A binder for this site on a lumazine-binding protein from Phyllobacteriaceae has a mixed chemical problem to solve. Aromatic rings and prolines offer nonpolar surface to cover, but they lie among charged side chains and backbone groups that need polar partners once water is displaced.

The target sequence is: MTSDIAEVESAVWAYLNALHDGDVAGLARVFAPTSALYASAEGAATALAIEPWLDRVRNRKSARDSGYDARNQIHSIEVVGDMAMAKVSSVFPPKQFTDFLSLVRTNEGWRIAAKTYHAEDVPERHP

The starting design, a helical minibinder of 64 residues, is: MSRREELREILRAARDPEEAKEEVKRLLRQGESADELYAIAKELAADNPDVYYPALNYLASLRH

Backbone model:
Amino acid sequence: MTSDIAEVESAVWAYLNALHDGDVAGLARVFAPTSALYASAEGAATALAIEPWLDRVRNRKSARDSGYDARNQIHSIEVVGDMAMAKVSSVFPPKQFTDFLSLVRTNEGWRIAAKTYHAEDVPERHP
Amino acid sequence: MSRREELREILRAARDPEEAKEEVKRLLRQGESADELYAIAKELAADNPDVYYPALNYLASLRH
Repeated sequence: MTSDIAEVESAVWAYLNALHDGDVAGLARVFAPTSALYASAEGAATALAIEPWLDRVRNRKSARDSGYDARNQIHSIEVVGDMAMAKVSSVFPPKQFTDFLSLVRTNEGWRIAAKTYHAEDVPERHP
Repeated sequence: MSRREELREILRAARDPEEAKEEVKRLLRQGESADELYAIAKELAADNPDVYYPALNYLASLRH
């Protein structure tokens, strides 16, 4: 139990750090190849497969290269057998993102199987 | 005329916020840089926020 939670947390931090840095190889390692990103957009459920998303990360200036310090939080982690979920947040101004990450245990380690996310404006009163 | 100036003129032709946002989506599908479109939309929104803020907000939301 404690080892599983620590392993999941390590995978989640690898994700948060790679995202902030724009580290496409790091993101590819922590996501399952069958994974996708999901959101509600303009009243519709949307899905973005992992490879098109990695292309987006590759072709943008990262938050780190844009001059922002990392503002990452893990709010919760829950492990049920070979499944886990994490609630996390990250900031890429002018937006803050909240992710619900679903993870599965594989022979190669814990991998993100789904990222469902929500974007909102960064609060100006908290530097 | 530079590509950035061409993109700015394309976006300046938008008459309302939905046209501006749809034009940004079209340009992204054609392979234009999201970073460059963000910078242009920011400049246009400074002068005409009612037309361009929704496009700027859309581009920022792609940073997930």

Every structure and binding outcome here is a computed prediction, with no measurement behind it.

At the start, binder K21 and K25 on helix 2 form salt bridges with target E42, and binder D35 on helix 3 meets target R60 and K61. Helix 4 runs past target P94 and K95, and the tail, R63 and H64, lies among the target's aromatic rings. Each mutant is made from, and compared with, the best design so far, which we call the baseline.

We begin with D35->E/N57->L/H64->F. Binder D35 hydrogen-bonds to the backbone of target K61, and N57, on helix 4, to target K95. Binder H64 hydrogen-bonds to target W53, R56 and Y117. Against the baseline, predicted binding is far worse, and the mutant cannot be placed reliably on the target. Leucine and phenylalanine lack side-chain hydrogen bonding, a plausible cost, but simultaneous swaps cannot be judged separately.

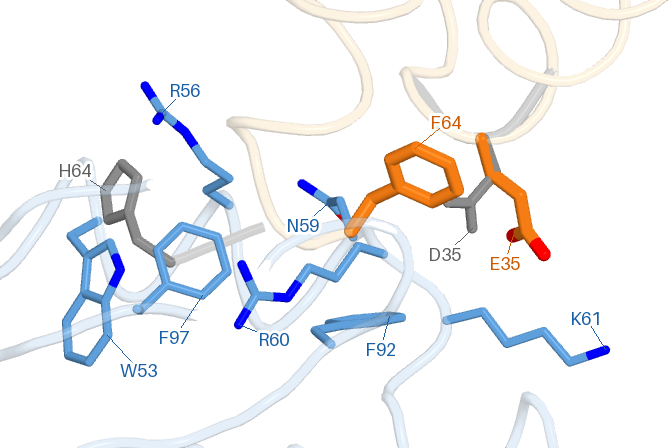
H64->F and D35->E are laid onto the baseline pose, with old side chains gray, new ones orange, and target residues, including W53, R60 and K61, blue. These views use one predicted model apiece and draw its polar contacts as dashes; the discussion ignores those that don't recur across predictions.

In A13->S/K25->R/L59->I, only K25 has a steady partner, target E42; A13 on helix 1 and L59 on helix 4 have none. With these swaps, the modelled complex seems far more loosely bound. Its geometry is uncertain, and since arginine keeps the positive charge, the contacts do not explain the loss.

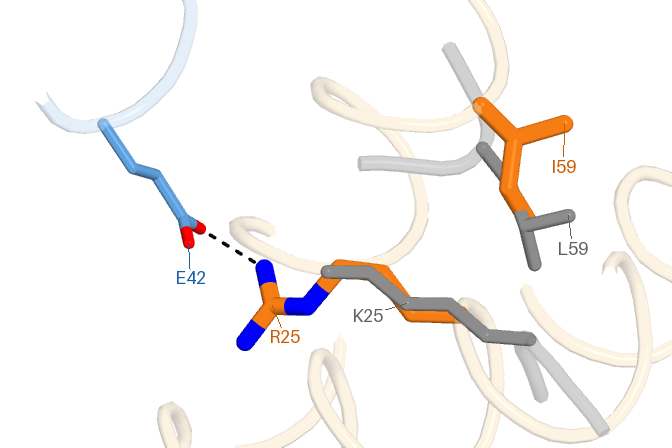
K25->R and L59->I are shown with target E42.

K25->V/A60->N/L62->V changes the same lysine and two helix 4 residues: A60, resting on target P94 and K95, and L62, whose backbone bonds to target R60. The change greatly decreases the binder's predicted affinity. No dependable arrangement emerges. Valine cannot form a salt bridge, and asparagine may be too large or polar for the alanine's place.

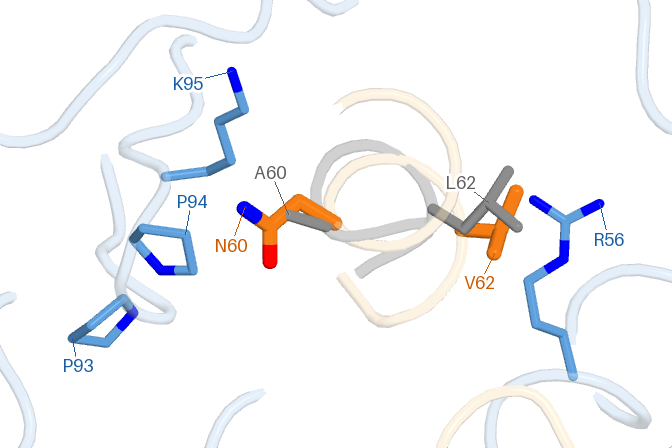
A60->N and L62->V are overlaid on the baseline pose near target R56, P94 and K95.

K21->E/D35->L/L62->G replaces the other lysine paired with target E42, along with two residues that meet target R60. With these swaps present, the binder's hold is expected to loosen sharply. New contacts cannot be assigned, but glutamate could repel target E42, leucine gives up a hydrogen bond, and glycine tends to fray a helix.

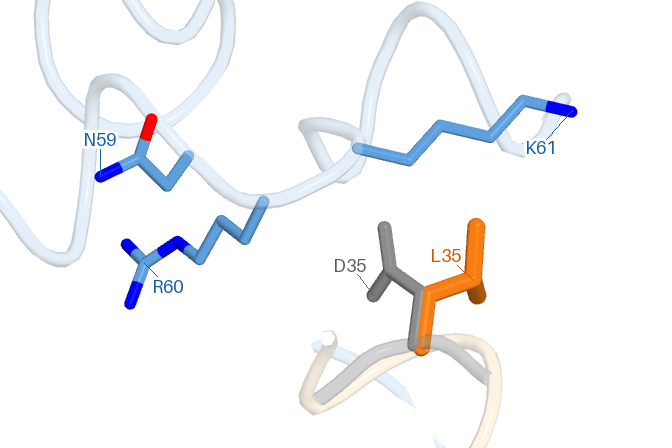
D35->L is set on the baseline pose beside target N59, R60 and K61.

P17->A/L28->I/N57->S alters two helix 2 residues without steady target contacts and shortens the side chain that bonds to target K95. Computed affinity turns out lower, with no trustworthy placement. The cause could lie at position 57 or in the binder's own packing around helix 2.

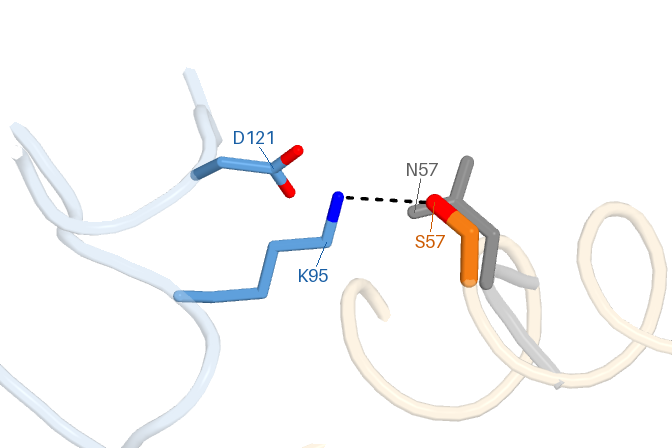
N57->S is shown with target K95 and D121.

Consider Y38->M/S61->R/R63->K. Y38 on helix 3 grazes target P94, and S61 on helix 4 grazes target K95 and F97. Binder R63 lies against target F92 and F97 and bonds to the backbone of P93. The prediction is far worse than for the baseline, and the binding mode is unresolved. Lysine lacks the flat guanidinium group that suits aromatic faces, while a new arginine near target K95 may be repelled.

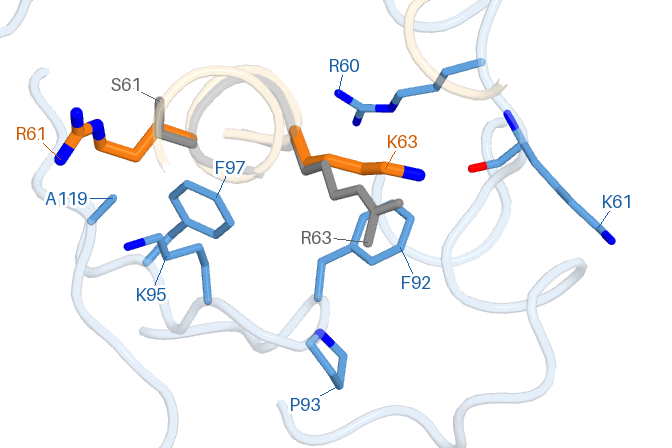
R63->K and S61->R are laid onto the baseline pose among target F92, P93, K95 and F97.

S61->D/L62->A/H64->F reworks the binder's end, where S61 brushes target K95, the L62 backbone meets target R60, and H64 both hydrogen-bonds to and rests against target Y117. The predicted complex seems much more loosely bound and has no well-defined geometry. Both mutants containing H64->F fare badly, suggesting that an aromatic ring alone is insufficient there, though neither isolates the swap.

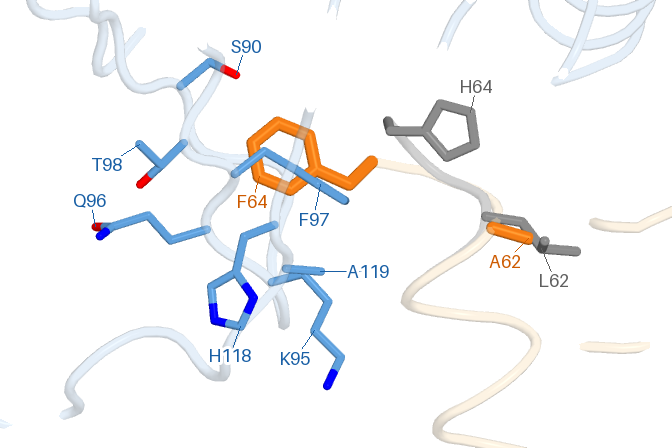
H64->F and L62->A are overlaid on the baseline pose with target K95, F97 and H118.

L62->E/R63->I/H64->I replaces the binder's last three residues, all of which bond through their backbones to target R60. This change decreases predicted affinity, leaving the new contacts uncertain. Isoleucine can cover nonpolar surface, but it cannot reproduce the side-chain hydrogen bonds of arginine or histidine, which may matter here.

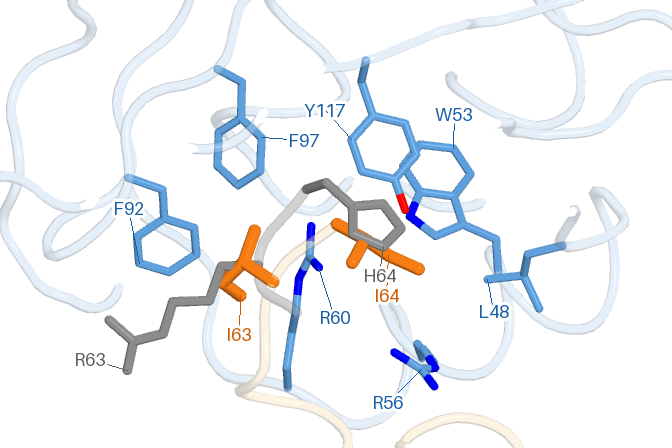
H64->I and R63->I appear with target W53, R60, F92, F97 and Y117.

D35->A/N57->Q/R63->Y changes the hydrogen-bond partners of target K61, K95 and P93, respectively. With these swaps in place, the hold is predicted to loosen. The model settles on no clear orientation. Alanine loses the carboxylate, and glutamine and tyrosine may present their polar groups at unsuitable distances.

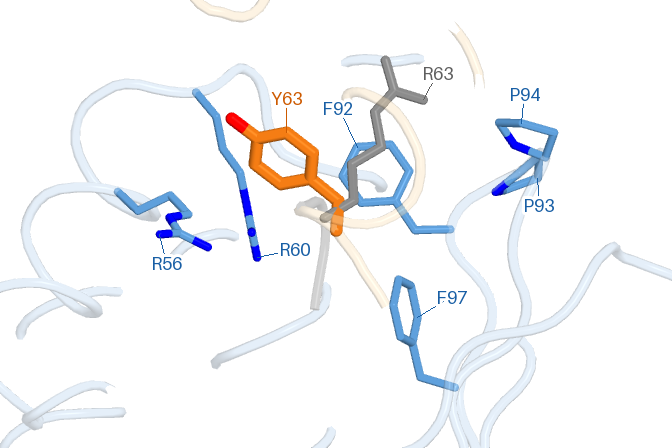
R63->Y is set on the baseline pose near target R60, F92, P93 and F97.

Now take A34->P/N57->S/H64->P. A34 on helix 3 has no steady target contact, N57 bonds to target K95, and H64 sits against target F97 and Y117 amid its hydrogen bonds. Predicted affinity turns out far higher, and this mutant replaces the starting design as the baseline.

Binder P64 rests on target L37 and Y117 and retains the backbone bonds to W53 and R60, so the histidine's side-chain bonds are dispensable in this setting. Binder S57 hydrogen-bonds to both K95 and D121 of the target, while binder P34 has no steady partner. Elsewhere, binder Y38 gains a hydrogen bond to target Y68 and contact with F92, and binder D35 settles against target K61. The binder loses its K21 salt bridge, its L62 backbone bond and the contact of A60 with target P94.

A compact, rigid proline may fit the nonpolar patch better than phenylalanine or isoleucine, and P34 may steady helix 3. No single swap earns the credit, however, and N57->S also occurs in an earlier mutant predicted to bind more weakly.

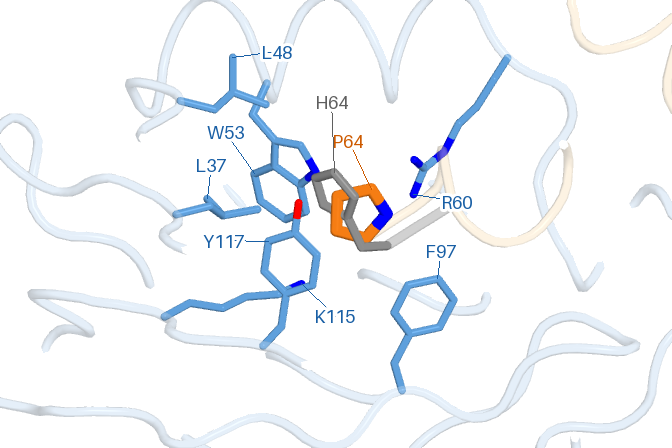
H64->P is shown with target L37, W53, R60 and Y117.

In Y38->V/K42->L/R63->D, the helix 3 residues Y38 and K42 both start out bonded to target Y68. Binder R63 lies against target F92 and, despite their like charges, target R60. Relative to the new baseline, computed binding is far worse, with no reliable structure for the complex. Any benefit from reversing the charge is apparently outweighed, perhaps by lost packing and hydrogen bonds.

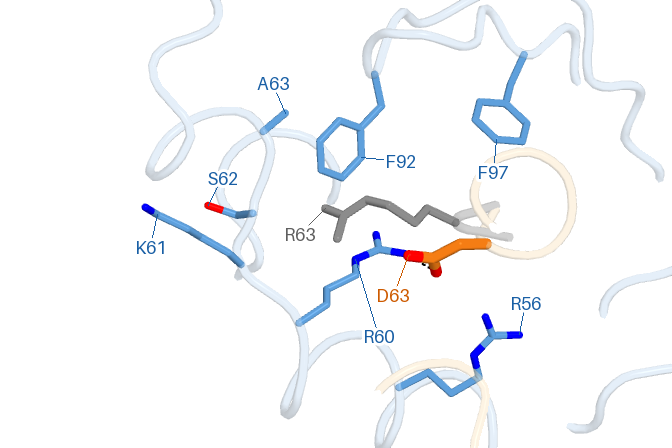
R63->D appears with target R60, K61, F92 and F97.

Y38->R/K42->I/S57->V changes the same partners of target Y68, plus the serine linking target K95 and D121. With these swaps, the modelled complex seems far looser, and its interface is undefined. Isoleucine and valine offer no side-chain hydrogen bonds, and arginine probably cannot mimic the fit of tyrosine.

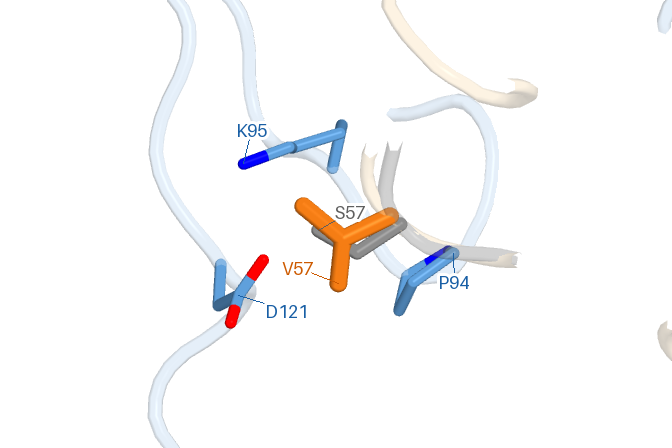
S57->V is laid onto the baseline pose beside target P94, K95 and D121.

K25->N/K42->G/L56->Q spans three helices. Binder K25 now only skims target E42, K42 bonds to target Y68, and L56 on helix 4 covers target P94. The change strongly decreases predicted affinity. Without a secure placement we can only infer why: glycine removes a bonding group and may destabilize helix 3, while glutamine is a poorer match for a proline ring.

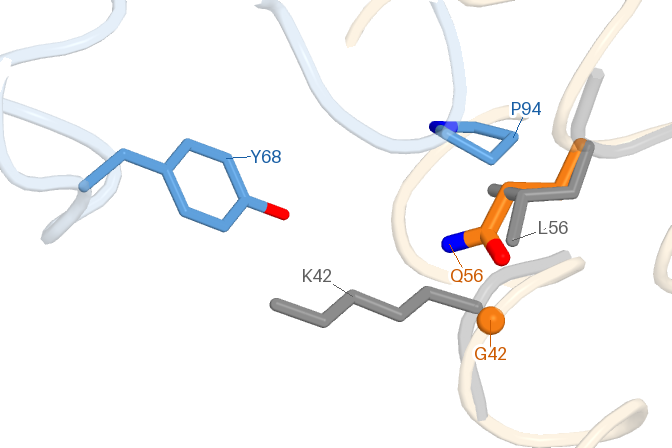
K42->G and L56->Q are overlaid on the baseline pose with target Y68 and P94.

E22->A/S57->N/P64->G combines a helix 2 position lacking steady contacts with S57, partner of target K95 and D121, and P64, which covers target L37 and Y117. Given these swaps, the hold is expected to loosen greatly.

The binder shifts on the target. Its N57 bonds to target D121 but not K95, and G64 trades the proline's contacts for a backbone bond to target K115. Binder D35 leaves target K61 and forms a salt bridge with R56, and binder Y38 loses its bond to target Y68. A flexible glycine may fail to anchor the tail, although the other swaps could contribute. Notice that a new salt bridge need not mean a better interface.

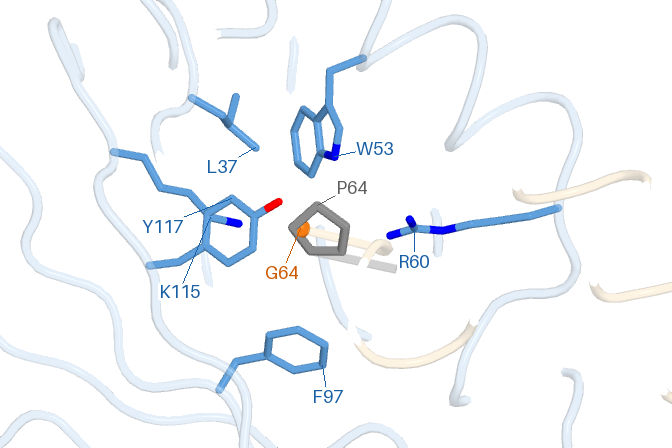
P64->G is shown with target L37, W53, K115 and Y117.

Y53->R/L56->M/A60->E runs along one face of helix 4. Binder Y53 and L56 cover target P94, the tyrosine also bonds to target D121, and binder A60 touches target K95. Computed affinity turns out far lower, and no convincing complex results. The new charges look complementary to their neighbors, but they may cost more in lost water and disturbed packing than they return.

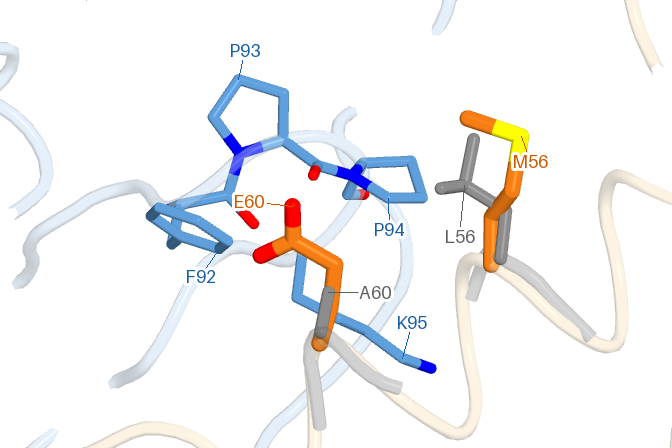
A60->E and L56->M are set on the baseline pose near target F92, P93, P94 and K95.

D35->E/Y38->A/K42->R runs along helix 3, where D35 meets target R60 and K61, Y38 engages target Y68, F92 and P93, and K42 bonds to target Y68. Predicted binding is far worse than the baseline's, with the orientation left in doubt. Removing the tyrosine ring is a likely cost, and the two charge-preserving swaps may misplace their hydrogen bonds through added length.

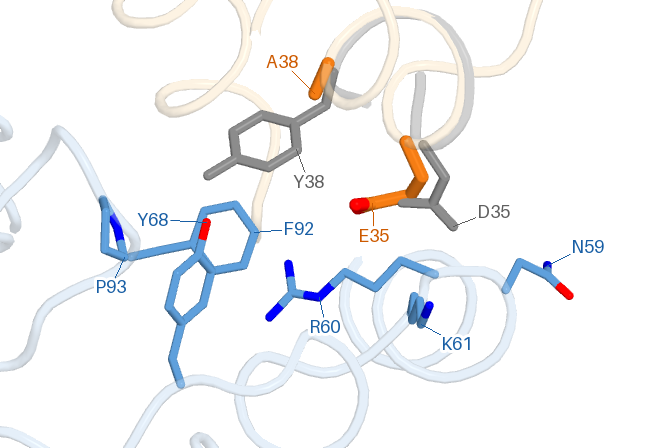
D35->E and Y38->A are laid onto the baseline pose with target R60, K61, Y68 and F92.

In D35->K/Y53->H/R63->I, binder D35 and R63 both begin against target R60 and bonded to the backbone of K61, while binder Y53 meets target P94 and D121. With these swaps, the computed complex seems much more loosely bound. Its contacts cannot be read with confidence, but lysine would bring positive charge to an already basic loop, and isoleucine would lose the arginine's hydrogen bond.

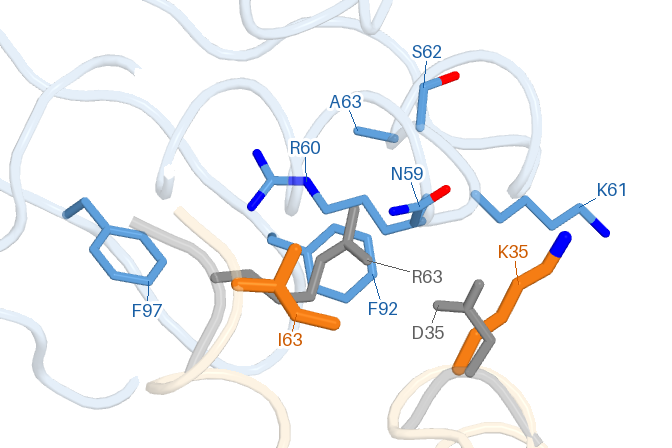
R63->I and D35->K are overlaid on the baseline pose near target R60, K61 and F92.

E22->A/K25->R/R29->E stays within helix 2, where K25 makes only glancing contact with target E42 and the other two have no steady partner. The change increases the binder's predicted affinity, and all three swaps enter the baseline.

Binder R25 forms a salt bridge with target E42, while A22 and E29 still make no lasting contact. Arginine's reach and broad charged end plausibly help. Yet K25->R and E22->A each appear in an earlier unfavorable mutant, so the gain belongs to this combination on this background.

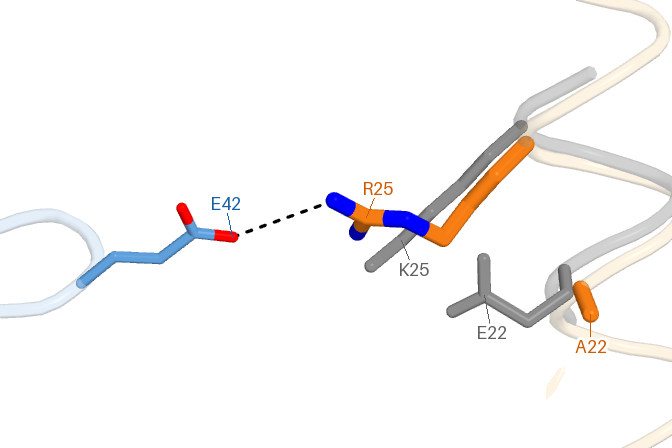
K25->R and E22->A are shown with target E42.

Y38->F/L56->I/A60->Y changes the tyrosine that bonds to target Y68 and the P93 backbone, the leucine on target P94, and the alanine against target F92 and K95. With these swaps present, the hold is predicted to loosen greatly, and the binder finds no assured position. Phenylalanine lacks the bonding hydroxyl, isoleucine changes the packing shape, and a tyrosine may not fit where alanine does.

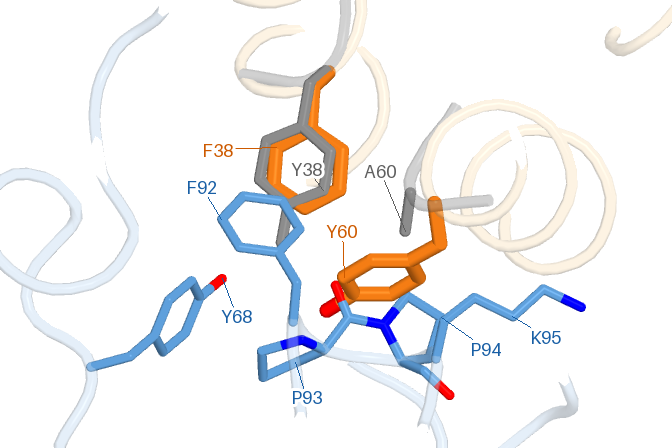
A60->Y and Y38->F are set on the baseline pose among target Y68, F92, P93 and K95.

The best design overall carries E22->A/K25->R/R29->E/A34->P/N57->S/H64->P. It has a confidently modelled interface and is predicted to bind far better than the start.

Its sequence is: MSRREELREILRAARDPEEAKAEVRRLLEQGESPDELYAIAKELAADNPDVYYPALSYLASLRP

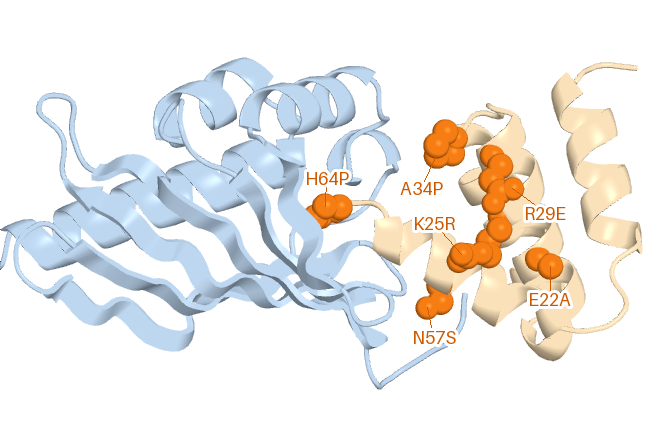
The whole final complex is shown with the target pale blue, the binder pale orange, and side chains that differ from the start as orange spheres.

For this target, the predictions favor close nonpolar packing with well-placed hydrogen bonds around it, though each preference is inferred from swaps made in groups. In the binder's tail, they favor proline at 64, against target L37 and Y117 with its backbone bonded to W53 and R60, and arginine at 63, lying along target R60 and F92. On helix 4, binder Y53 and L56 cover target P94, small residues at binder positions 60 and 61 fit against target K95, and a short polar serine at 57 links target K95 and D121.

On helix 3, the favored set is aspartate at 35 for target R60 and K61, tyrosine at 38 for target Y68, F92 and the P93 backbone, and lysine at 42 for target Y68. On helix 2, a long positive side chain at 25 pairs with target E42. The predictions argue against combinations that add bulk or charge at binder positions 60 and 61, remove hydrogen-bonding groups at 35, 38, 42, 57 or 63, or trade the terminal proline for glycine. Even a swap that preserves charge or aromaticity deserves a check of its reach and shape.